# Refining a minibinder against a PPOX class enzyme

The target is a PPOX class probable F420-dependent enzyme from Pseudonocardiaceae, or possibly one domain of it.

Target sequence: MSVTFNDATKALLDGKNFPVVATTNADGSPQSSVVWARRDGDTVVFATVQGRRKERNLRRDPRVSVSVFDMADPENYVEIRGRAEISVEGGRELIDELSRKYVGEDFPPEPPEVVRVLVRVVPEHVTGHSA

The starting design is a helical minibinder of 82 residues: MTERERLREEILKLLGNATEEQEKQLDLILIIYEYQKKEGVFSPHNMRMVVKAFFGNDLDEPLSKEQIEKVVEIFVKAVENN

Backbone model:
Amino acid sequence: MSVTFNDATKALLDGKNFPVVATTNADGSPQSSVVWARRDGDTVVFATVQGRRKERNLRRDPRVSVSVFDMADPENYVEIRGRAEISVEGGRELIDELSRKYVGEDFPPEPPEVVRVLVRVVPEHVTGHSA
Amino acid sequence: MTERERLREEILKLLGNATEEQEKQLDLILIIYEYQKKEGVFSPHNMRMVVKAFFGNDLDEPLSKEQIEKVVEIFVKAVENN
Repeated sequence: MSVTFNDATKALLDGKNFPVVATTNADGSPQSSVVWARRDGDTVVFATVQGRRKERNLRRDPRVSVSVFDMADPENYVEIRGRAEISVEGGRELIDELSRKYVGEDFPPEPPEVVRVLVRVVPEHVTGHSA
Repeated sequence: MTERERLREEILKLLGNATEEQEKQLDLILIIYEYQKKEGVFSPHNMRMVVKAFFGNDLDEPLSKEQIEKVVEIFVKAVENN
């Protein structure tokens, strides 16, 4: 059975809020970071660069948590736990889309050595105040 | 000594005992700096976004806001001197 988002969760992900992504380091310790993200149906997508810590962590261990709260009402939040799927295809397009969502313009050009990847979080559990 | 090598040395001196992870990020930052210059899109704003992304996040020892600005200033001065 696939997990679907309710309207409150969709609103949190569609709005200009700042999700926190948690990944697992090689030694089992947590690492979290703030990302730009958007919803894609009943998944969450964010972009990162191949070789950065969160990408390396998710490649080794795809278990991921995404927490997002309403910037206007921070106790209105959800946590989405699931598994990450990483692809190079769509990564550059996604960072441009996210830049437009958050800043209003495309992301600055990057050389080919900077490989943008799309990370799709496929939800397994949605919890939190608005879940 | 190439510009990349000179800037790398100057930034490493600013960092002090740079970690291996910081050195990897610096190498990417330098590549992006050269690309921005080549493509005519260098600006303090664009370079700040890069330095914040690669030095300010996802590291055991991220740079402080003050350190990030000092790194950006090094790049700005390098461009102004050309």

The site on the target includes a basic stretch (Arg52, Arg53, Lys54, Arg56), strand residues such as Val49 and Arg116, and a loop from Glu105 to Val114 rich in proline and glutamate. Every structure and outcome here is a computational prediction, untested by experiment.

Each variant is made from the best design so far, the incumbent, and compared with it. Substitutions always refer to the binder.

## 1. Glu21Asn

Glu21, in the binder's second helix, forms salt bridges with the target's Arg53 and Arg56. With Glu21Asn, predicted affinity is neither gained nor lost, and the starting design remains the incumbent.

The shorter, neutral asparagine hardly reaches either arginine. A new hydrogen bond from the binder's Gln25 to the target's Arg52 may compensate.

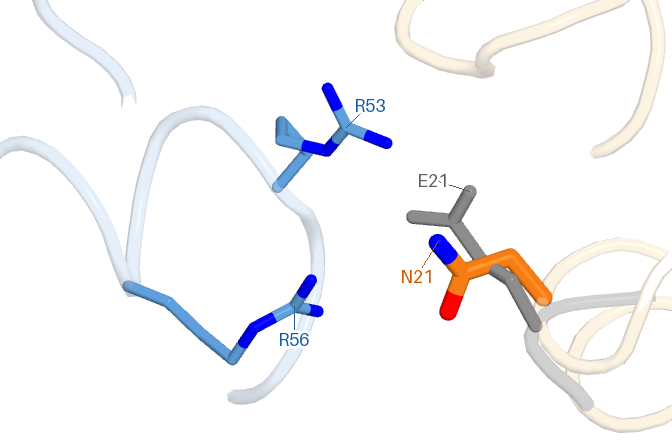
Glu21Asn beside the target's Arg53 and Arg56, with the old side chain gray, the new one orange and target residues blue. These views use one predicted model apiece and draw its polar contacts as dashes; the discussion ignores those that don't recur across predictions.

## 2. Phe54Tyr

Phe54, in the third helix, rests against the target's Val49 and Arg52. Edited by Phe54Tyr, the binder is predicted to bind more strongly, and this variant becomes the incumbent.

Tyrosine keeps the Val49 contact and adds a hydrogen bond to the target's Glu110. Its hydroxyl probably suits a spot where nonpolar surface borders charged groups.

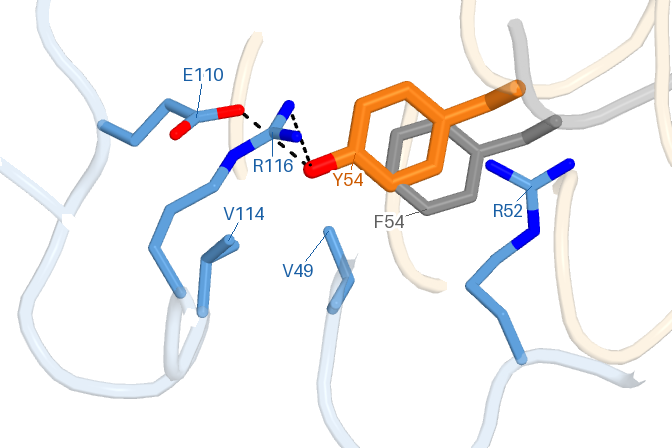
Phe54Tyr with the target's Val49, Arg52, Glu110, Val114 and Arg116.

## 3. Ile32Val

Ile32, in the second helix, contacts the target's Val114. The predicted verdict on Ile32Val is beneficial, so it is carried forward.

Valine lies against the target's Pro111 instead. The binder's Asn57 trades a hydrogen bond to the target's Val34 backbone for one to its Lys54, while the binder's Tyr54 loses its Val49 contact. These exchanges offer no clear explanation for the gain.

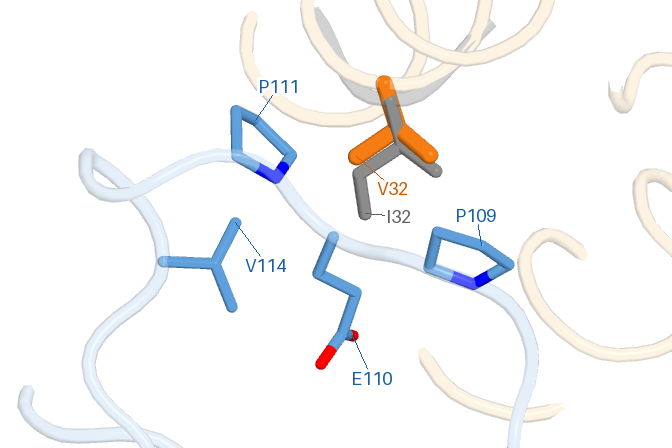
Ile32Val with the target's Pro109, Glu110, Pro111 and Val114.

## 4. Ile31Phe

Ile31, also in the second helix, lies against the target's Pro111. As a result of Ile31Phe, much predicted affinity is lost, and isoleucine stays.

Phenylalanine only grazes the target's Pro111 and Glu113. A rigid aromatic ring may fit this edge of the loop less well than an aliphatic side chain.

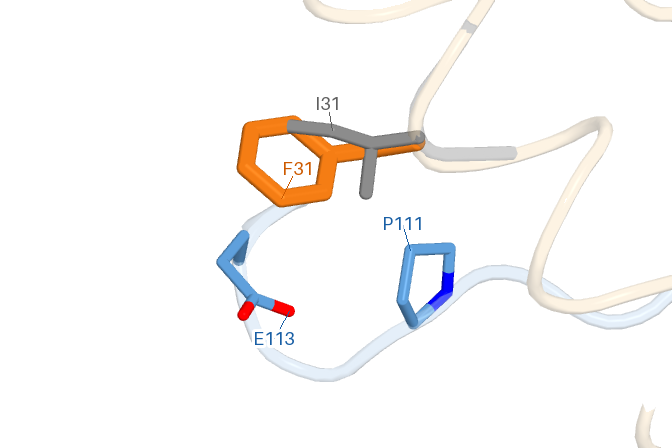
Ile31Phe with the target's Pro111 and Glu113.

## 5. Glu21Gln

In the incumbent, Glu21 pairs with the target's Arg53. With Glu21Gln, the binder is expected to bind far less strongly, and the substitution is dropped.

Glutamine has glutamate's shape without its charge and scarcely touches Arg53; the binder's Asn57 also releases the target's Lys54. Since asparagine was tolerated here in an earlier design, the missing charge cannot be the whole explanation.

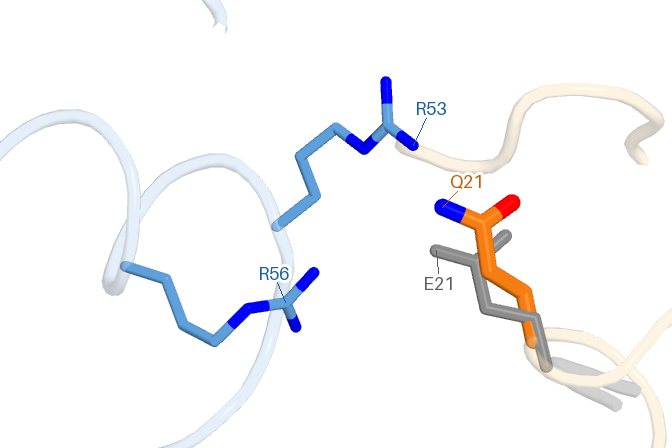
Glu21Gln with the target's Arg53 and Arg56.

## 6. Gln25Ala and Val32Ile

In the second helix, Gln25 brushes the target's Arg52, and Val32 contacts its Pro111. The pair is computed to be beneficial and gives the new incumbent.

Ala25 makes no steady contact, and the restored Ile32 meets the target's Glu110 and Val114. The binder's Glu21 regains the target's Arg56, and its Tyr54 engages the target's Val49 and Arg52. This design differs from variant 2 only by Ala25, so alanine appears useful, perhaps by favoring the helix or leaving room near Arg52.

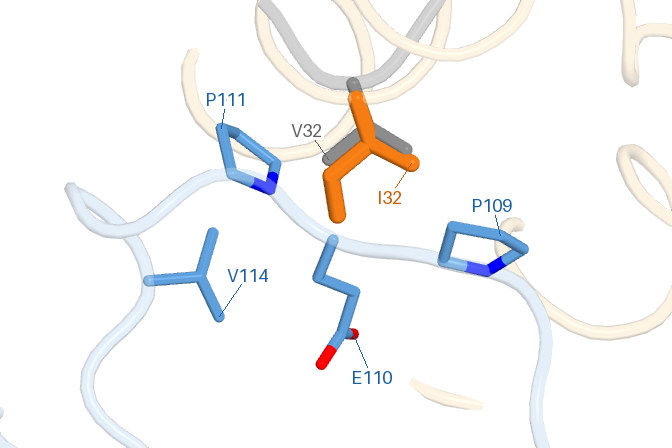
Val32Ile with the target's Pro109, Glu110, Pro111 and Val114.

## 7. Glu21Tyr and Asn46Val

Glu21 bridges the target's Arg53 and Arg56, while Asn46, in the third helix, sits against its Pro108. These substitutions bring a large predicted loss of affinity, and neither is kept.

The variant has no reliable modelled placement on the target, so its contacts cannot be interpreted. Either change could be responsible.

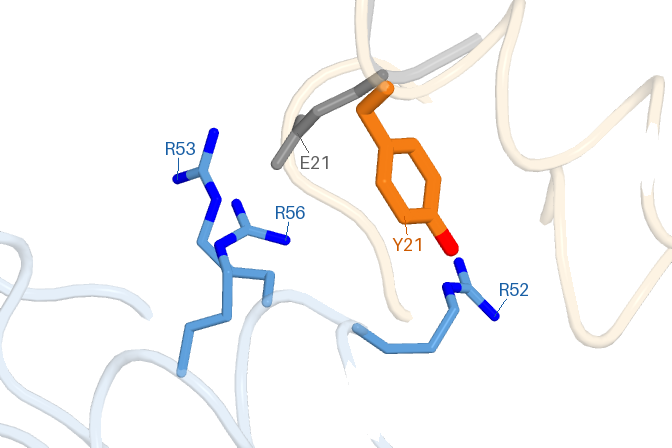
Glu21Tyr, with the variant laid onto the earlier design's pose, near the target's Arg52, Arg53 and Arg56.

## 8. Met49Glu and Leu59Ala

Met49, in the third helix, nestles against the target's Val103, Phe107 and Pro108. Leu59, in the following loop, skims the target's Gln31 and Arg52. So edited, the binder is predicted to bind less strongly, and the incumbent stands.

Glu49 has no lasting contact, Ala59 only grazes the target's Arg53, and the binder's Glu21 loses its bridge to that arginine. A carboxylate is plausibly a poor match for the hydrophobic patch, although Ala59 may share the cost.

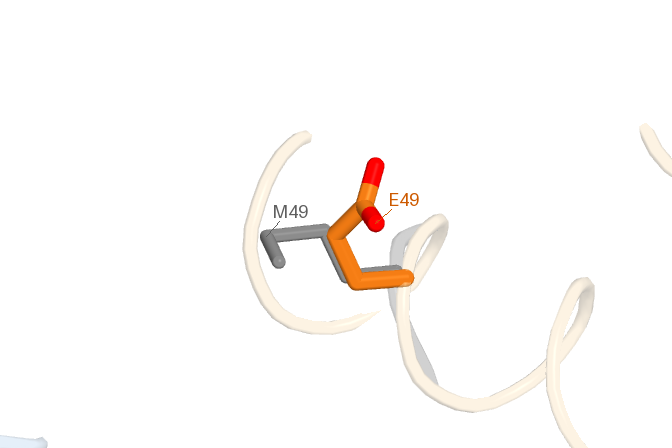
Met49Glu, with the old binder laid onto the new pose and no target residue close enough to draw.

## 9. Lys24Glu and Asn82Gln

Neither Lys24, in the second helix, nor the C-terminal Asn82 touches the target consistently. The predicted verdict is beneficial, and both substitutions are retained.

Glu24 comes just within reach of the target's Arg56, while Gln82 stays clear. Reversing a positive charge near the basic stretch may improve the electrostatics, but the two changes are not tested separately.

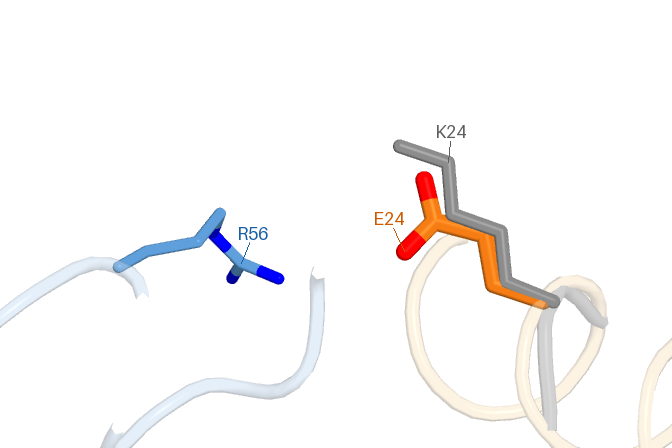
Lys24Glu with the target's Arg56.

## 10. Ile32Glu and Tyr54Lys

Ile32 contacts the target's Glu110 and Val114. Tyr54 rests on the target's Val49 and Arg52 and hydrogen bonds to its Glu110 and Arg116. After these substitutions, predicted affinity falls sharply, and both are discarded.

The binder shifts position, and its Glu21 loses its salt bridges. Glu32 sits close to the like-charged Glu110, and Lys54 on the binder finds no stable partner. Repulsion and the loss of the aromatic anchor probably both contribute.

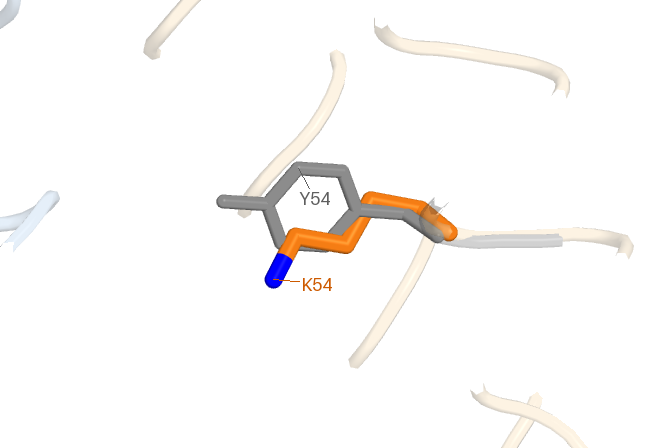
Tyr54Lys, with the old binder laid onto the new pose and no target residue near enough to show.

## 11. Ile31Val and Asp60Glu

Ile31 contacts the target's Pro111, and Asp60, in the loop after the third helix, pairs with its Arg53. The edited binder is expected to bind about as strongly, leaving the incumbent in place.

Val31 and Glu60 preserve those interactions. Both positions seem to accept a small change in length when the chemistry is conserved.

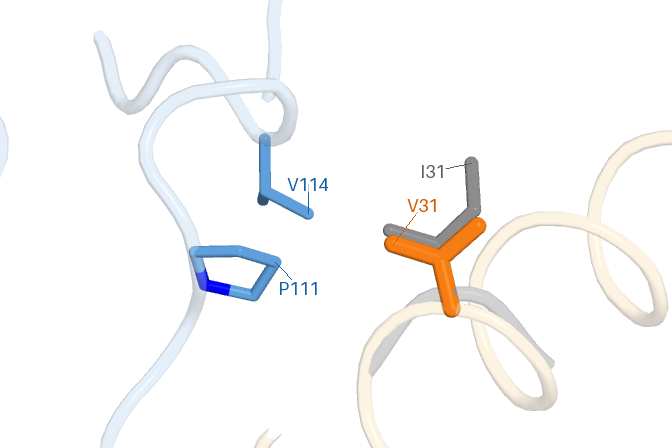
Ile31Val with the target's Pro111 and Val114.

## 12. Asn46Trp and Ala53Val

Asn46 lies against the target's Pro108, and Ala53, also in the third helix, makes a backbone hydrogen bond to its Arg52. This variant is computed to be strongly detrimental and is set aside.

Yet contacts increase: Trp46 covers the target's Pro108 and Pro109, and Val53 reaches its Phe107. These do not explain the loss, though tryptophan's bulk or valine's weak helix preference might.

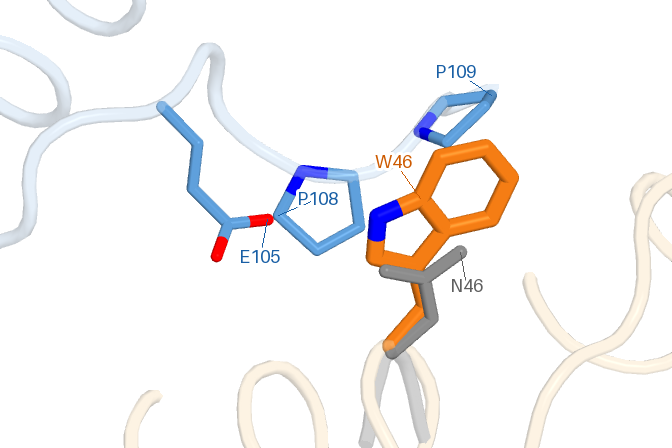
Asn46Trp with the target's Glu105, Pro108 and Pro109.

## 13. Glu21Leu and Asp60Tyr

Glu21 and Asp60 both form salt bridges with the target's Arg53, and Glu21 also reaches its Arg56. With both replaced, predicted affinity is lost, so the acids stay.

Leu21 leans on Arg53, while Tyr60 hydrogen bonds to the target's Asn25 and Arg53 and contacts its Gln31. The binder's Glu24 takes over the bridge to Arg56. Neutral contacts apparently fail to replace the charge pairing around Arg53.

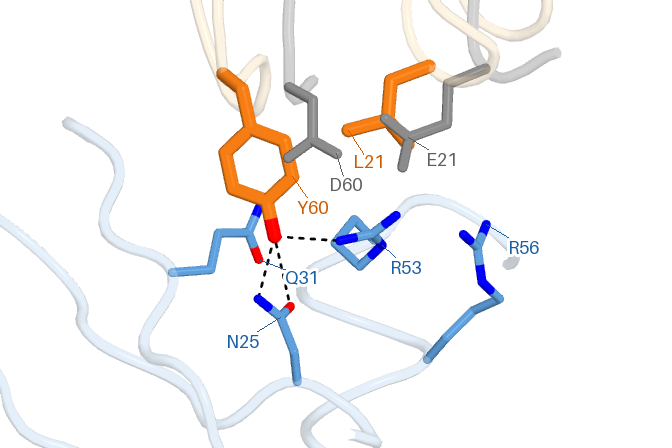
Asp60Tyr and Glu21Leu with the target's Asn25, Gln31, Arg53 and Arg56.

## 14. Leu59Gln

The loop residue Leu59 has only glancing contact with the target's Gln31 and Arg52. With Leu59Gln, the binder is predicted to bind less strongly, and leucine is kept.

Glutamine still brushes Arg52, but the binder's Glu21 loses its bridge to the target's Arg56. Variant 8 also replaces this leucine and loses a Glu21 bridge, suggesting that Leu59 helps position its neighbors.

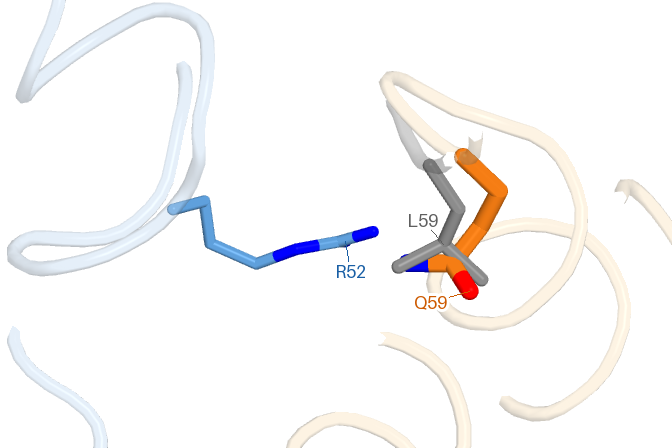
Leu59Gln with the target's Arg52.

## 15. Asn57Thr and Lys70Glu

Asn57, in the same loop, hydrogen bonds to the target's Val34 backbone and, through its own backbone, to the target's Arg52. Lys70, in the fourth helix, has no regular contact. The predicted verdict is inconsequential, and the incumbent holds.

Thr57 keeps only the Arg52 bond, and Glu70 remains out of contact. The Val34 bond therefore looks dispensable, unless the added negative charge offsets its loss.

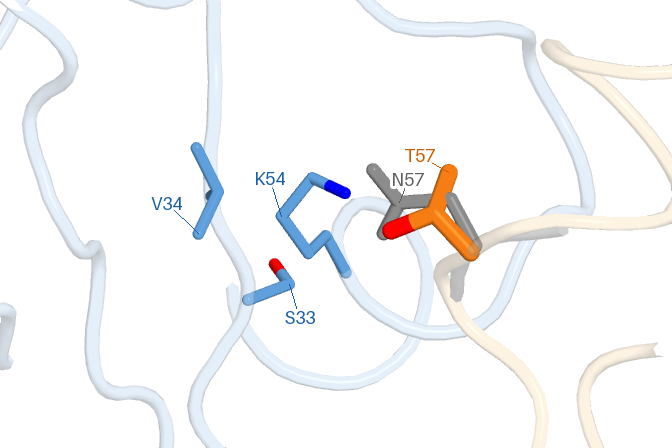
Asn57Thr with the target's Ser33, Val34 and Lys54.

## 16. Leu28Tyr and Ala53Val

Leu28, in the second helix, lightly touches the target's Arg52 and Val114, while Ala53 bonds to Arg52 through its backbone. As a result of this pair, modelled affinity declines, and neither change is adopted.

Tyr28 lies against the target's Val49 and Arg52 and hydrogen bonds to its Gln50 backbone; Val53 again meets the target's Phe107. Valine appears here and in variant 12, making it a suspect, but it is never tested alone.

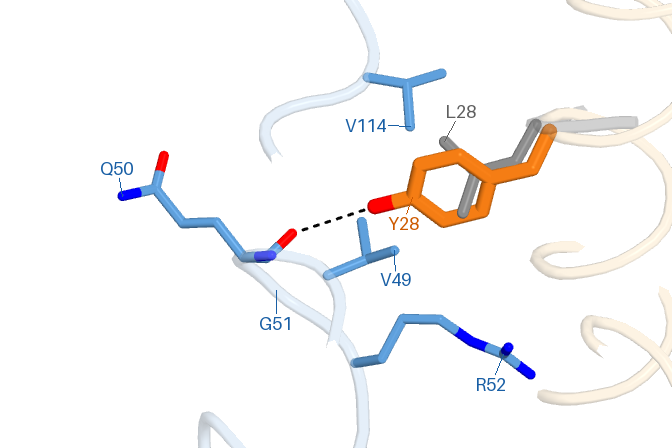
Leu28Tyr with the target's Val49, Gln50, Gly51, Arg52 and Val114.

## 17. Asn46Ser and Ala53Met

Asn46 contacts the target's Pro108, and Ala53 holds its backbone bond to the target's Arg52. With these substitutions the binder is expected to bind much as before, so the incumbent is unchanged.

Both interactions survive, and Met53 adds contact with the target's Phe107. Position 53 can evidently hold more than alanine, perhaps because methionine is flexible and comfortable in a helix.

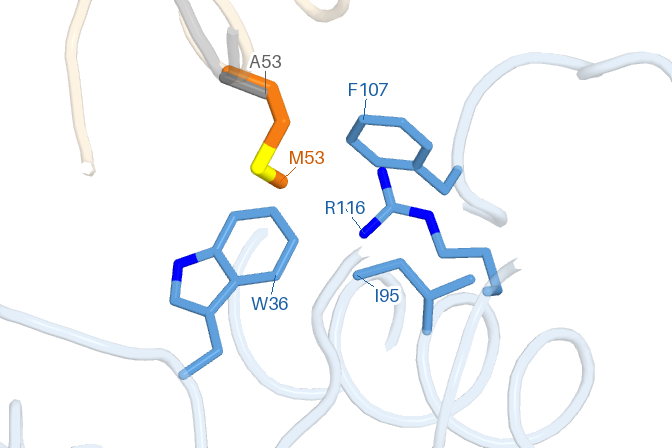
Ala53Met with the target's Trp36, Ile95, Phe107 and Arg116.

## 18. Leu28Gln and Ala53Tyr

Leu28 skims the target's Arg52 and Val114, and the backbone of Ala53 bonds to Arg52. The computed verdict is detrimental, and the pair is dropped.

Gln28 makes only faint contacts. Tyr53 lies against the target's Val49, Phe107 and Arg116 and hydrogen bonds to Arg116, which the binder's Tyr54 releases. The tyrosines may compete, though losing Leu28 could also matter.

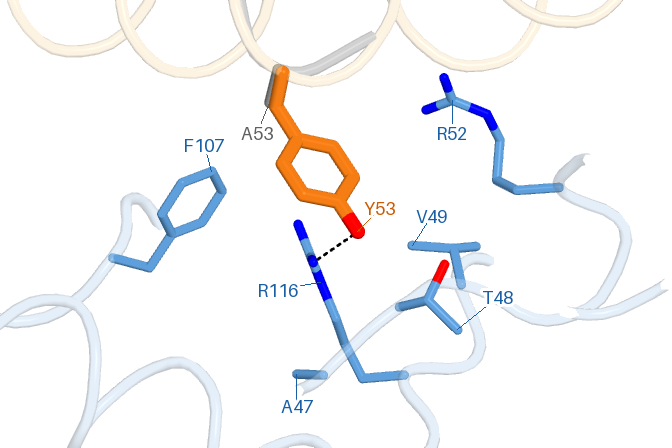
Ala53Tyr with the target's Ala47, Thr48, Val49, Arg52, Phe107 and Arg116.

## 19. Ile31Leu and Gln36His

In the second helix, Ile31 contacts the target's Pro111, and Gln36 just reaches its Pro108 and Pro109. With these substitutions, predicted affinity is gained, and the variant becomes the incumbent.

His36 lies against Pro109 and hydrogen bonds to its backbone, and the binder's Ala53 now touches the target's Phe107. Leu31 only grazes the target's Pro111 and Glu113. Histidine is the likelier contributor, but nothing isolates it.

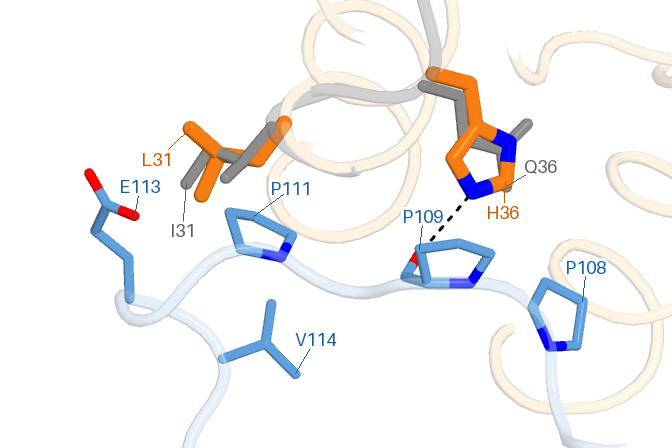
Gln36His and Ile31Leu with the target's Pro108, Pro109, Pro111, Glu113 and Val114.

## The best design and what the target favors

Variant 19 is the best overall, with a confidently modelled interface and far better predicted binding than the starting design. It carries Lys24Glu, Gln25Ala, Ile31Leu, Gln36His, Phe54Tyr and Asn82Gln.

Final sequence: MTERERLREEILKLLGNATEEQEEALDLILLIYEYHKKEGVFSPHNMRMVVKAYFGNDLDEPLSKEQIEKVVEIFVKAVENQ

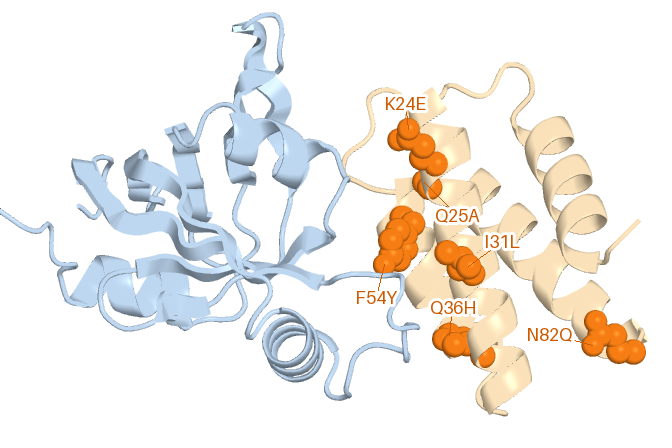
The final complex, with the target pale blue, the binder pale orange and side chains that differ from the start as orange spheres.

Opposite the target's basic stretch, the predictions favor acidic binder residues: Glu21, Asp58 and Asp60 form salt bridges, with Glu24 nearby. Between that stretch and the proline-rich loop, they favor tyrosine at binder position 54, whose ring meets the target's Val49 and Arg52 while its hydroxyl reaches Glu110 and Arg116.

Along the target's loop, the favored binder offers aliphatic side chains at 31 and 32, rings at Tyr35 and His36, a small polar residue at 46 and hydrophobic Met49. Alanine suits positions 25 and 53, and the leucines at 28 and 59 seem worth keeping.

The predictions argue against phenylalanine at 31 and glutamine at 21 or 59. Less certainly, because the evidence comes from paired substitutions, they disfavor charges at 32, 49 and 54, tryptophan at 46, valine or tyrosine at 53, and removing both acids beside the target's Arg53. Extra contacts alone do not reliably improve predicted binding.